Designing a minibinder against an Eikenella DUF3298 domain-containing protein

Target sequence: MRIRLLPLVSALLLAACGQPAADSPNTASSASDTGTASQPAAGTTAPVLATASRDFFRQKRCVQKNDYCAETSLTLPDTGQAWLDQLLKQKLYESYSTKEKPVRNDEELRQAYQQIQNDLYEIVQYSAEEKSALGQYNNQTDQVHFLYQRGNTAVFEFSHDEYTGGAHGQYSSRYLMVDLNKQQALGLQDIIRPGQQGKLKEKLKEAYDQYQQQCSCLNGKPELTENFIFSTDGIEFRYPPYEISGFAYGEIKLVVYWNWLEDIIKPEYLWKSPQPSSQQ

Starting 91-residue binder: MSKELLSFMKFLIERMGDEKDKERVSELFDEILETELTAEELEEVAEKVGAEGSPLIRAFEKVLIALFEHYDDDYEEFKKKIQELKEYLEK

Predicted starting complex, target first:
Amino acid sequence: MRIRLLPLVSALLLAACGQPAADSPNTASSASDTGTASQPAAGTTAPVLATASRDFFRQKRCVQKNDYCAETSLTLPDTGQAWLDQLLKQKLYESYSTKEKPVRNDEELRQAYQQIQNDLYEIVQYSAEEKSALGQYNNQTDQVHFLYQRGNTAVFEFSHDEYTGGAHGQYSSRYLMVDLNKQQALGLQDIIRPGQQGKLKEKLKEAYDQYQQQCSCLNGKPELTENFIFSTDGIEFRYPPYEISGFAYGEIKLVVYWNWLEDIIKPEYLWKSPQPSSQQ
Amino acid sequence: MSKELLSFMKFLIERMGDEKDKERVSELFDEILETELTAEELEEVAEKVGAEGSPLIRAFEKVLIALFEHYDDDYEEFKKKIQELKEYLEK
């Protein structure tokens, strides 16, 4: 038996940092109140973000009344900070942009979601005509969640959930940390002390080995990923299904605890009081 | 039942406008034809390919798994159907 492995490519990936257009301060809004949240002052506490959300796109189309349906949706946060809301949308533009169909603004993003909905609806129409249960329900649900704010850092989850028939759907989450004072997305380069990336990789490998010892489920490599968040425990590196394990094991979370990070992470991003007993 | 599944897969192929999706499907066909996959191996490969593609390739992957299940004990007959679909894709 000859087995050829197909190349693995992450399903839905969002760029975490370095976007020049995402650094547009509130000047683009030019309305009276939009500039107050961007004051660059040493020691200034960032504003408390609003927790509201709103539908950006939502369509559901059915045939044979409600027997065969296609549904597509995108939900976005409304943080009260126009620059931040735009930064989050810019990440989605990048995710859905292709060489053939660039996505550069809200209208083009809506067109990308409209095309997804049209594709799902065509599958549903065919299935209804053929009386096939296999394509009866097709949907995609995307959400950008505001997870939490800790001082000057905010964390967002870009979730993707889909079902196109069969025994199960597919899902993934990507995370984005934002420095509210600097008004920028945070990548590993922004939080790691100079010269300390090697130590962080060593701690990640230790977390990988411990996780593998408990589950015997990992089949990838413990590479540093930009898909990380801070928690009370430490830095949580998140790996969507298929990245370092099979689908049945879900999203893999590898934690590097705060007590190992004092020498590795810049002081302004340290949590100071890790709680290791929260691992259960 | 097999005729319905093949027609569904041909419908999905006709609707694929993205050359990347067609390349993914062609590579998946080649893997099936060159290697006798178990059910678990086929599902993993097909779902990884579908996760990277449009809704059409994702639906294609689900119908492909159903076709394989239809021919569960007869991999050679499954390969014949895959060869037919590969020829259709190359039209």
């Amino acid at each position: 038996m000859r087995i050829r492995l197909l190349p693995l490519v992450s399903a839905l990936l969002l760029a975490a940092c370095g976007q020049p257009a995402a650094d547009s301060p509130n000047t683009a809004s030019s309305a009276s109140d939009t500039g107050t949240a961007s004051q660059p002052a040493a020691g200034t506490t960032a504003p408390v973000l609003a927790t509201a959300s709103r539908d950006f796109f939502r369509q559901k189309r059915c045939v044979q009344k409600n027997d065969y349906c296609a549904e597509t949706s995108l939900t976005l946060p409304d943080t009260g900070q126009a620059w931040l809301d735009q930064l989050l949308k810019q990440k989605l533009y990048e995710s859905y942009s292709t060489k053939e169909k660039p996505v550069r603004n809200d209208e083009e993003l809506r067109q990308a979601y409209q095309q997804i909905q049209n594709d799902l609806y065509e599958i549903v129409q065919y299935s209804a005509e053929e009386k096939s249960a296999l394509g009866q329900y097709n949907n995609q649900t995307d959400q950008v969640h505001f997870l939490y704010q800790r001082g000057n850092t905010a964390v967002f989850e870009f979730s993707h959930d889909e079902y196109t028939g069969g025994a199960h759907g597919q899902y993934s989450s990507r995370y984005l940390m934002v420095d509210l004072n600097k008004q920028q997305a945070l990548g590993l380069q922004d939080i790691i002390r100079p010269g300390q990336q090697g130590k962080l990789k060593e701690k990640l490998k230790e977390a990988y080995d411990q996780y593998q010892q408990q589950c015997s489920c990992l089949n990838g490599k413990p590479e540093l990923t930009e898909n990380f968040i801070f928690s009370t425990d430490g830095i949580e590196f998140r790996y969507p299904p298929y990245e370092i394990s099979g689908f049945a094991y879900g999203e893999i979370k590898l934690v590097v605890y705060w007590n190992w990070l004092e020498d590795i992470i810049k002081p302004e991003y340290l949590w100071k009081s890790p709680q290791p007993s929260s691992q259960q | 039942m097999s005729k319905e599944l093949l027609s569904f897969m041909k419908f999905l192929i006709e609707r694929m406008g993205d050359e990347k999706d067609k390349e993914r499907v062609s590579e998946l066909f080649d893997e099936i034809l060159e290697t006798e996959l178990t059910a678990e191996e086929l599902e993993e490969v097909a779902e990884k390919v579908g996760a990277e593609g449009s809704p059409l390739i994702r639906a294609f992957e689900k119908v492909l798994i159903a076709l394989f299940e239809h021919y569960d004990d007869d991999y050679e007959e499954f390969k014949k159907k895959i060869q037919e679909l590969k020829e259709y894709l190359e039209k």

All structures and binding outcomes here are computed predictions, with no measured affinities behind them.

1. The first mutant was E36→Y + A59→H. Binder E36, in a loop, had no steady contact, while A59, on helix 4, rested against target I123. Compared with the parent sequence, the mutant showed a loss of predicted affinity. H59 added hydrogen bonds to target L134, T164 and N138, but the binder shifted and its K48 left target Y242. The ring may have been too bulky.

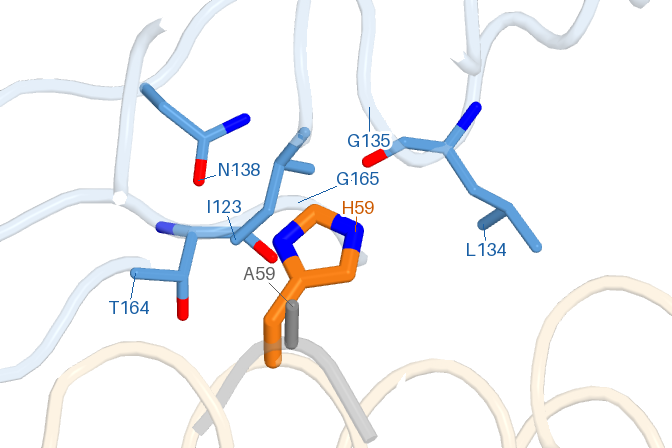
A59→H near target I123, L134, N138 and T164, with the old side chain gray, the new one orange and target residues blue. Each close-up shows one of several predicted models, with close polar atoms joined by dashes; the text goes by what most predictions agree on, which may be fewer bonds.

2. Next came F11→E + T35→I + A59→N. F11, on helix 1, lay against target Y126, A59 touched target I123, and loop residue T35 had no lasting contact. These mutations sharply reduced predicted binding. No reliable pose emerged, so contacts cannot explain the result, though replacing an aromatic ring with a carboxylate near target E122 was plausibly costly.

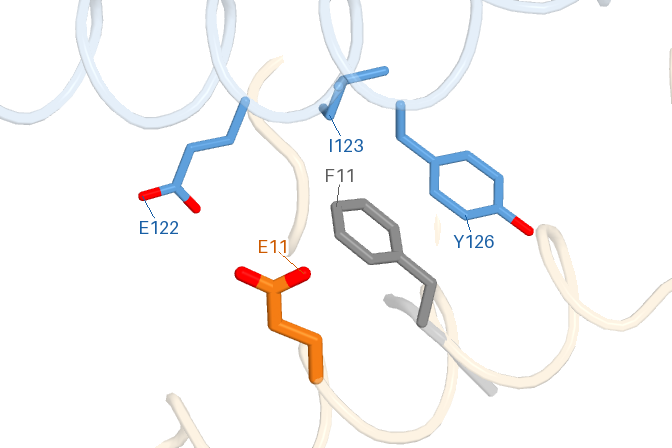
F11→E, laid onto the earlier pose, with target E122, I123 and Y126.

3. F11→M + E27→D + E34→S changed the ring touching target Y126 and two helix 2 residues without steady contacts. The modelled association seemed to deteriorate. M11 still met Y126, but binder F8 lost its backbone hydrogen bond to that tyrosine. Flexible methionine may support this patch less well than phenylalanine.

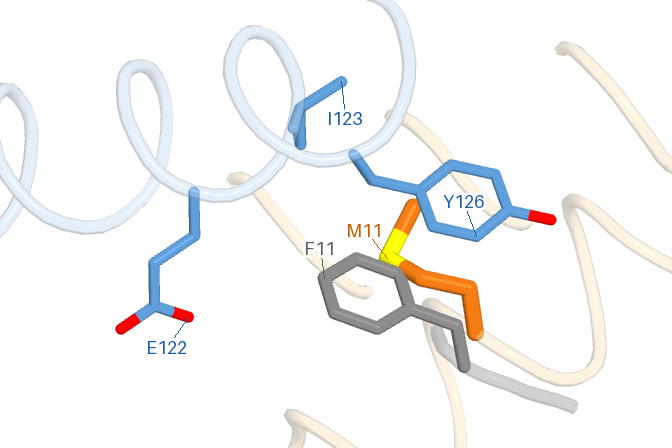
F11→M beside target E122, I123 and Y126.

4. In K3→E + L56→H, K3 on helix 1 had no steady partner, while L56 on helix 4 lay against target D119 and I123. The predicted consequence was greatly strengthened binding, and this became the parent sequence. H56 kept those contacts and hydrogen-bonded to target E122; E3 gained none. Histidine probably suited this partly acidic surface, although it was not tested alone.

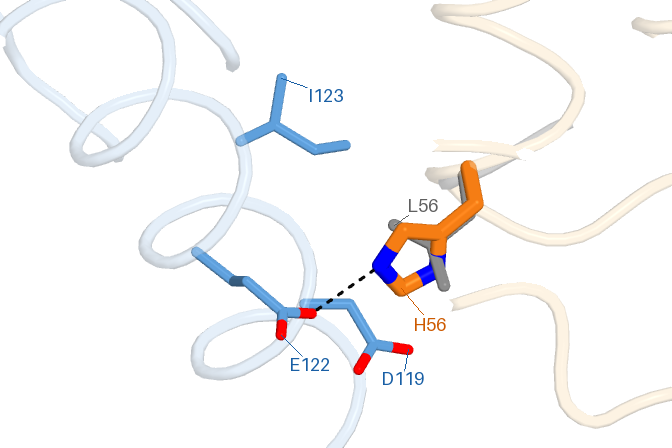
L56→H with target D119, E122 and I123.

5. E36→P + A59→N altered the noncontacting loop residue and the alanine against target I123. The change was predicted to be roughly affinity-neutral, and the parent stayed. N59 reached target T164 and hydrogen-bonded to N138, but binder E43 and E61 lost hydrogen bonds to target H168 and Q170. Gains and losses may have cancelled.

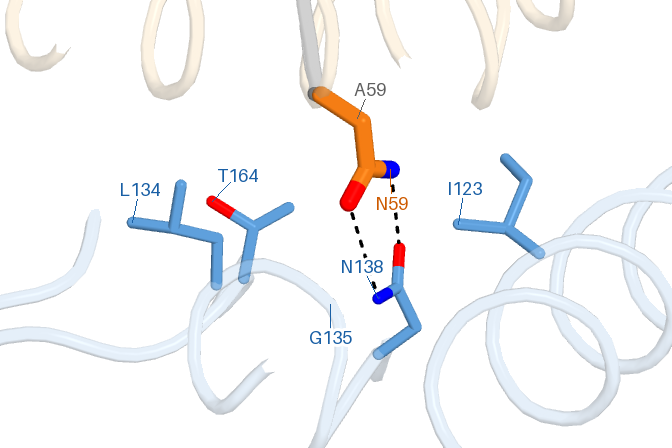
A59→N among target I123, N138 and T164.

6. L5→W + E44→S replaced a helix 1 leucine grazing target L134 and a helix 3 glutamate lying against target Y242. Relative to the parent, computed affinity fell. W5 settled against L134, S44 hardly reached Y242, and the shifted binder lost hydrogen bonds to target Y126 and Y242. Accommodating tryptophan may have disturbed the fit.

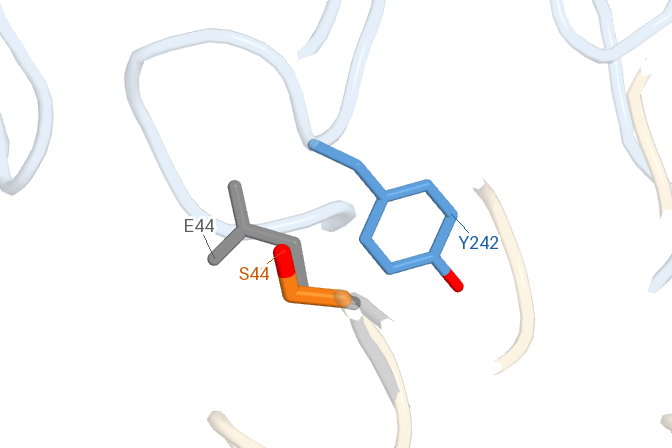
E44→S near target Y242, with the old binder laid onto the new pose.

7. Before R15→S + E61→V, R15 on helix 1 formed a salt bridge with target E122, and E61 on helix 4 hydrogen-bonded to target Q170. The mutations left predicted binding about as it was, and were not kept. Both interactions vanished, but binder F8 gained target L134 and G135, and binder E47 bonded to Q170, perhaps compensating.

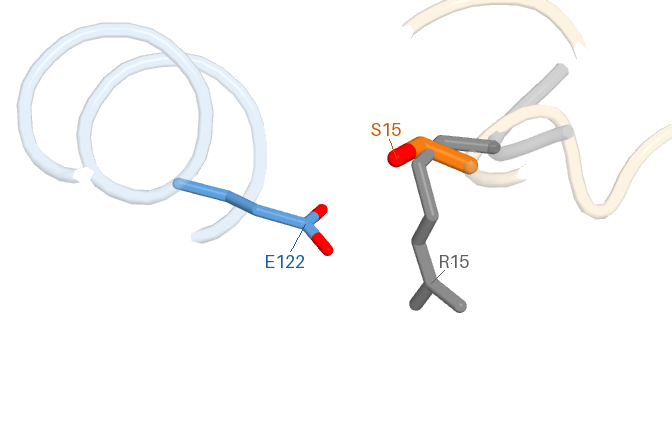
R15→S opposite target E122.

8. E44→D + E61→Q revisited the glutamates touching target Y242 and Q170, respectively. The modelled association seemed to hold, and the parent remained. Both replacements only brushed their partners, suggesting that neither original contact was essential.

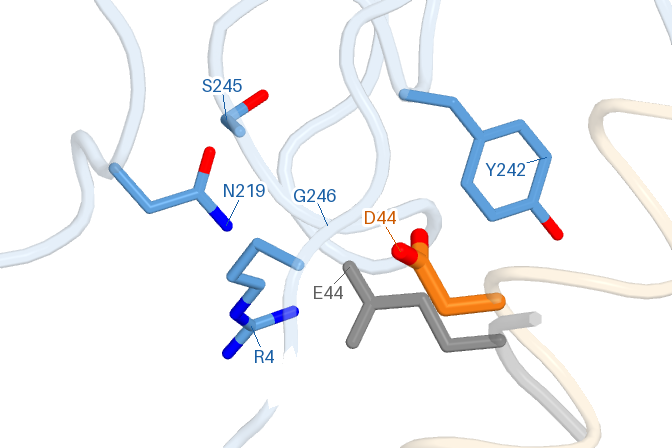
E44→D near target Y242, S245 and G246.

9. E44→F + A59→R enlarged the residues against target Y242 and I123. The predicted result was much weaker binding. F44 touched target I3 and Y242, and R59 bonded to the backbone of target L134, but the binder moved, losing hydrogen bonds to target Y126, H168 and Y242. As with histidine, a large residue at 59 may have forced the displacement.

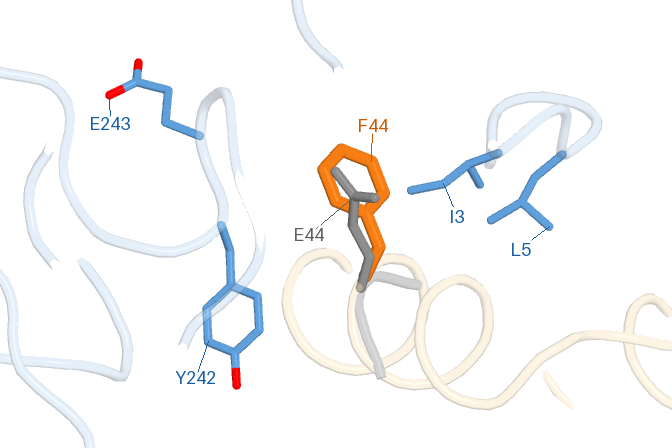
E44→F near target I3 and Y242, with the old binder laid onto the new pose.

10. In F11→M + E43→D, F11 had contacted target E122 and Y126, and E43 on helix 3 had hydrogen-bonded to target H168. This was a strongly affinity-reducing change in the prediction. D43 bonded to target H168 and Y242, but M11 kept only Y126, the pose shifted, and binder E47 lost its bond to Y242. Losing the F11 ring was again a plausible cause.

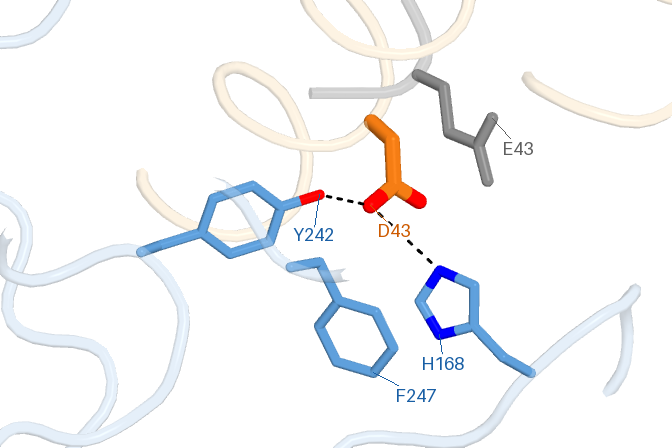
E43→D with target H168, Y242 and F247.

11. F11→M + R58→H paired the same ring replacement with a helix 4 mutation. R58 had formed a salt bridge with target E162 and hydrogen bonds with target Q140 and T164. Against the parent, the mutant showed a large loss of predicted affinity. H58 hydrogen-bonded to E162 without a salt bridge, and the pose moved. Losing the charge may have compounded the change at 11.

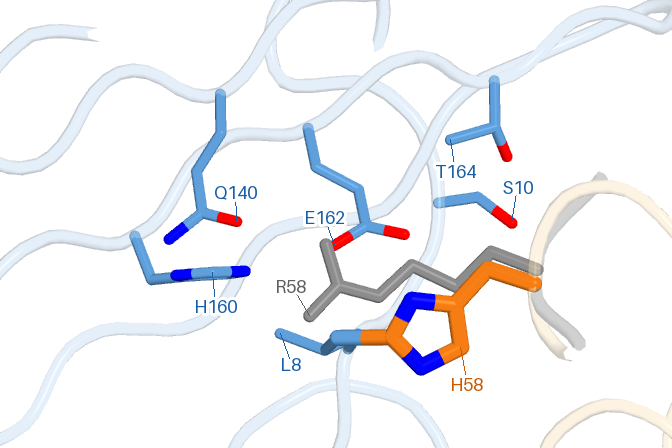
R58→H near target Q140, E162 and T164.

12. The next mutant was S7→K + R58→K + A66→L. S7 on helix 1 had a backbone hydrogen bond with target Y126, R58 paired with target E162, and A66 on helix 4 skimmed target L134. The mutations boosted predicted binding, giving a new parent sequence. K7 formed a salt bridge with target E130, K58 preserved the one with E162, and L66 still only skimmed L134. Binder E4 and L5 also settled against L134. Charge pairing probably helped, though no mutation was isolated.

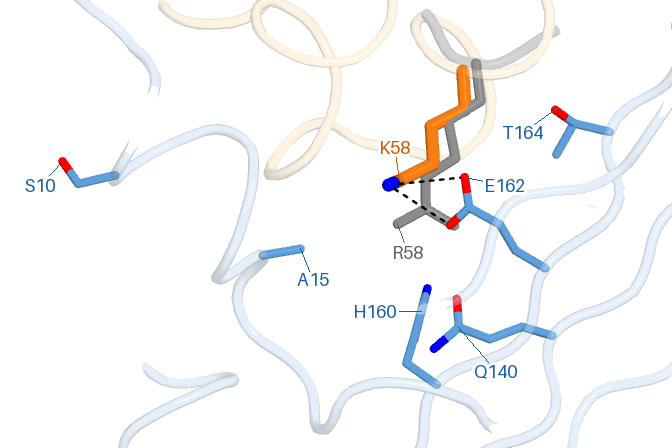
R58→K near target Q140, E162 and T164.

13. E47→I + K48→I + P55→Y changed two helices. On helix 3, E47 had bonded to target Q170, and both it and K48 touched target Y242; on helix 4, P55 nestled against target I116, D119 and L120. The modelled association seemed to deteriorate severely. Without a dependable pose, crowding by tyrosine and lost polar contacts remained guesses.

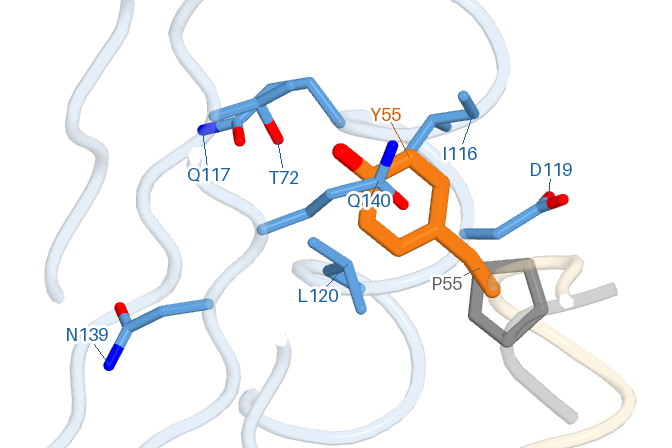
P55→Y, laid onto the earlier pose, with target I116, D119 and L120.

14. A59→N + V63→M lay on helix 4, where A59 now only brushed target I123 and T164, and V63 had no steady contact. The computed consequence was strengthened binding, and this became the parent sequence. In a shifted pose, N59 met both residues and hydrogen-bonded to target N138, while M63 reached target L134 and G165. Since A59→N had been neutral alongside E36→P, methionine's reach or the changed parent may have mattered.

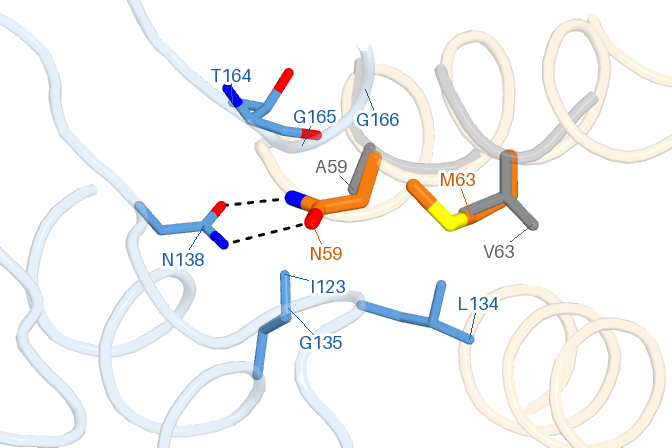
A59→N + V63→M among target I123, L134, N138, T164 and G165.

15. In E4→K + L5→Y + E43→L, both helix 1 residues had touched target L134, with E4 also hydrogen-bonding to target S132; E43 had bonded to target H168 and Y242. The change was predicted to reduce affinity. The binder adopted a different pose, with K4 pairing with target E129, Y5 bonding to target E130, and L43 making no steady contact. These new interactions apparently failed to replace the old ones.

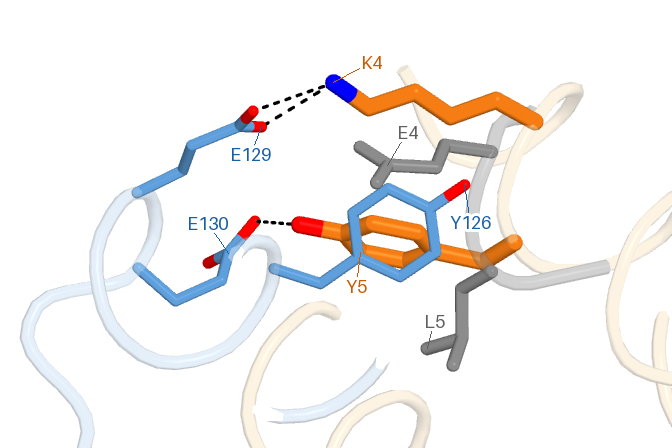
E4→K + L5→Y near target Y126, E129 and E130, with the old binder laid onto the new pose.

16. Before L5→K + K48→H + E52→K, L5 touched target L134, K48 grazed target Y242, and loop residue E52 lay against target L8. Compared with the parent, the mutant lost predicted affinity. K5 retained L134, but H48 met target L12 and K52 brushed target A16 and C17. The accompanying shift pulled binder K58 off target T164 and M63 off target G165, possibly explaining the decline.

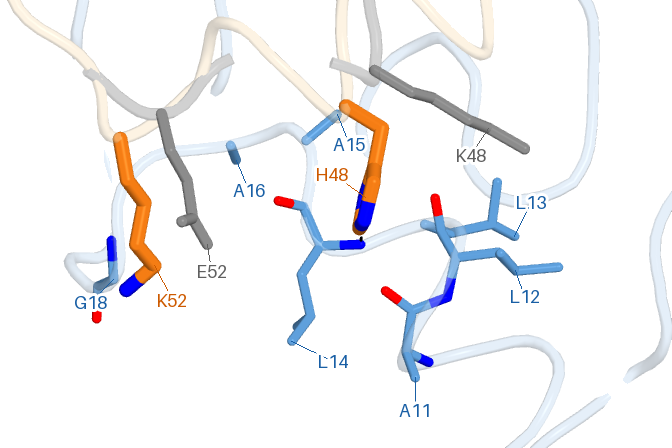
K48→H + E52→K near target L12, A15 and A16.

The best design was mutant 14, predicted to bind far better than the start. It carried K3→E + S7→K + L56→H + R58→K + A59→N + V63→M + A66→L.

Final sequence: MSEELLKFMKFLIERMGDEKDKERVSELFDEILETELTAEELEEVAEKVGAEGSPHIKNFEKMLILLFEHYDDDYEEFKKKIQELKEYLEK

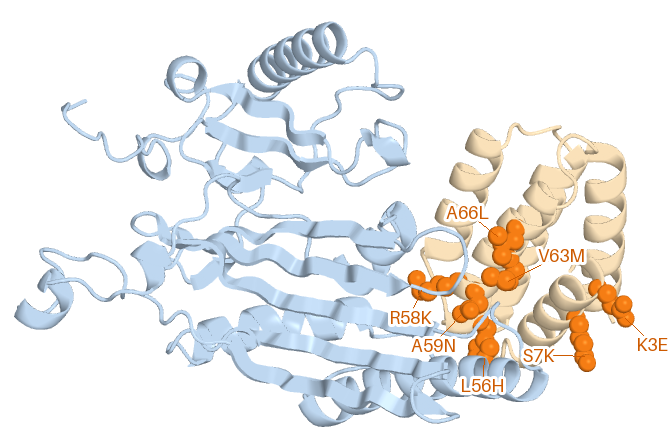
The final complex, with the target pale blue, the binder pale orange and side chains differing from the start as orange spheres.

The predictions favor a nonpolar center: binder F8 and F11 against target I123 and Y126, with binder L5 and M63 against target L134. Along helix 4, they favor compact proline at 55, histidine at 56 facing target E122, and a modest polar side chain at 59 reaching target N138. Positive residues at binder 7 and 58 suit target E130 and E162, while binder K62 bonds to the backbone of target H168. Glutamates at binder 43 and 47 meet the patch formed by target H168, Q170 and Y242. Binder positions 15 and 61 appeared more forgiving.

The predictions discourage replacing F11 or L5, putting histidine or arginine at 59, and making 43 or 47 hydrophobic, though each was tested only alongside other mutations. Above all, they favor new contacts that preserve the existing ones across the interface.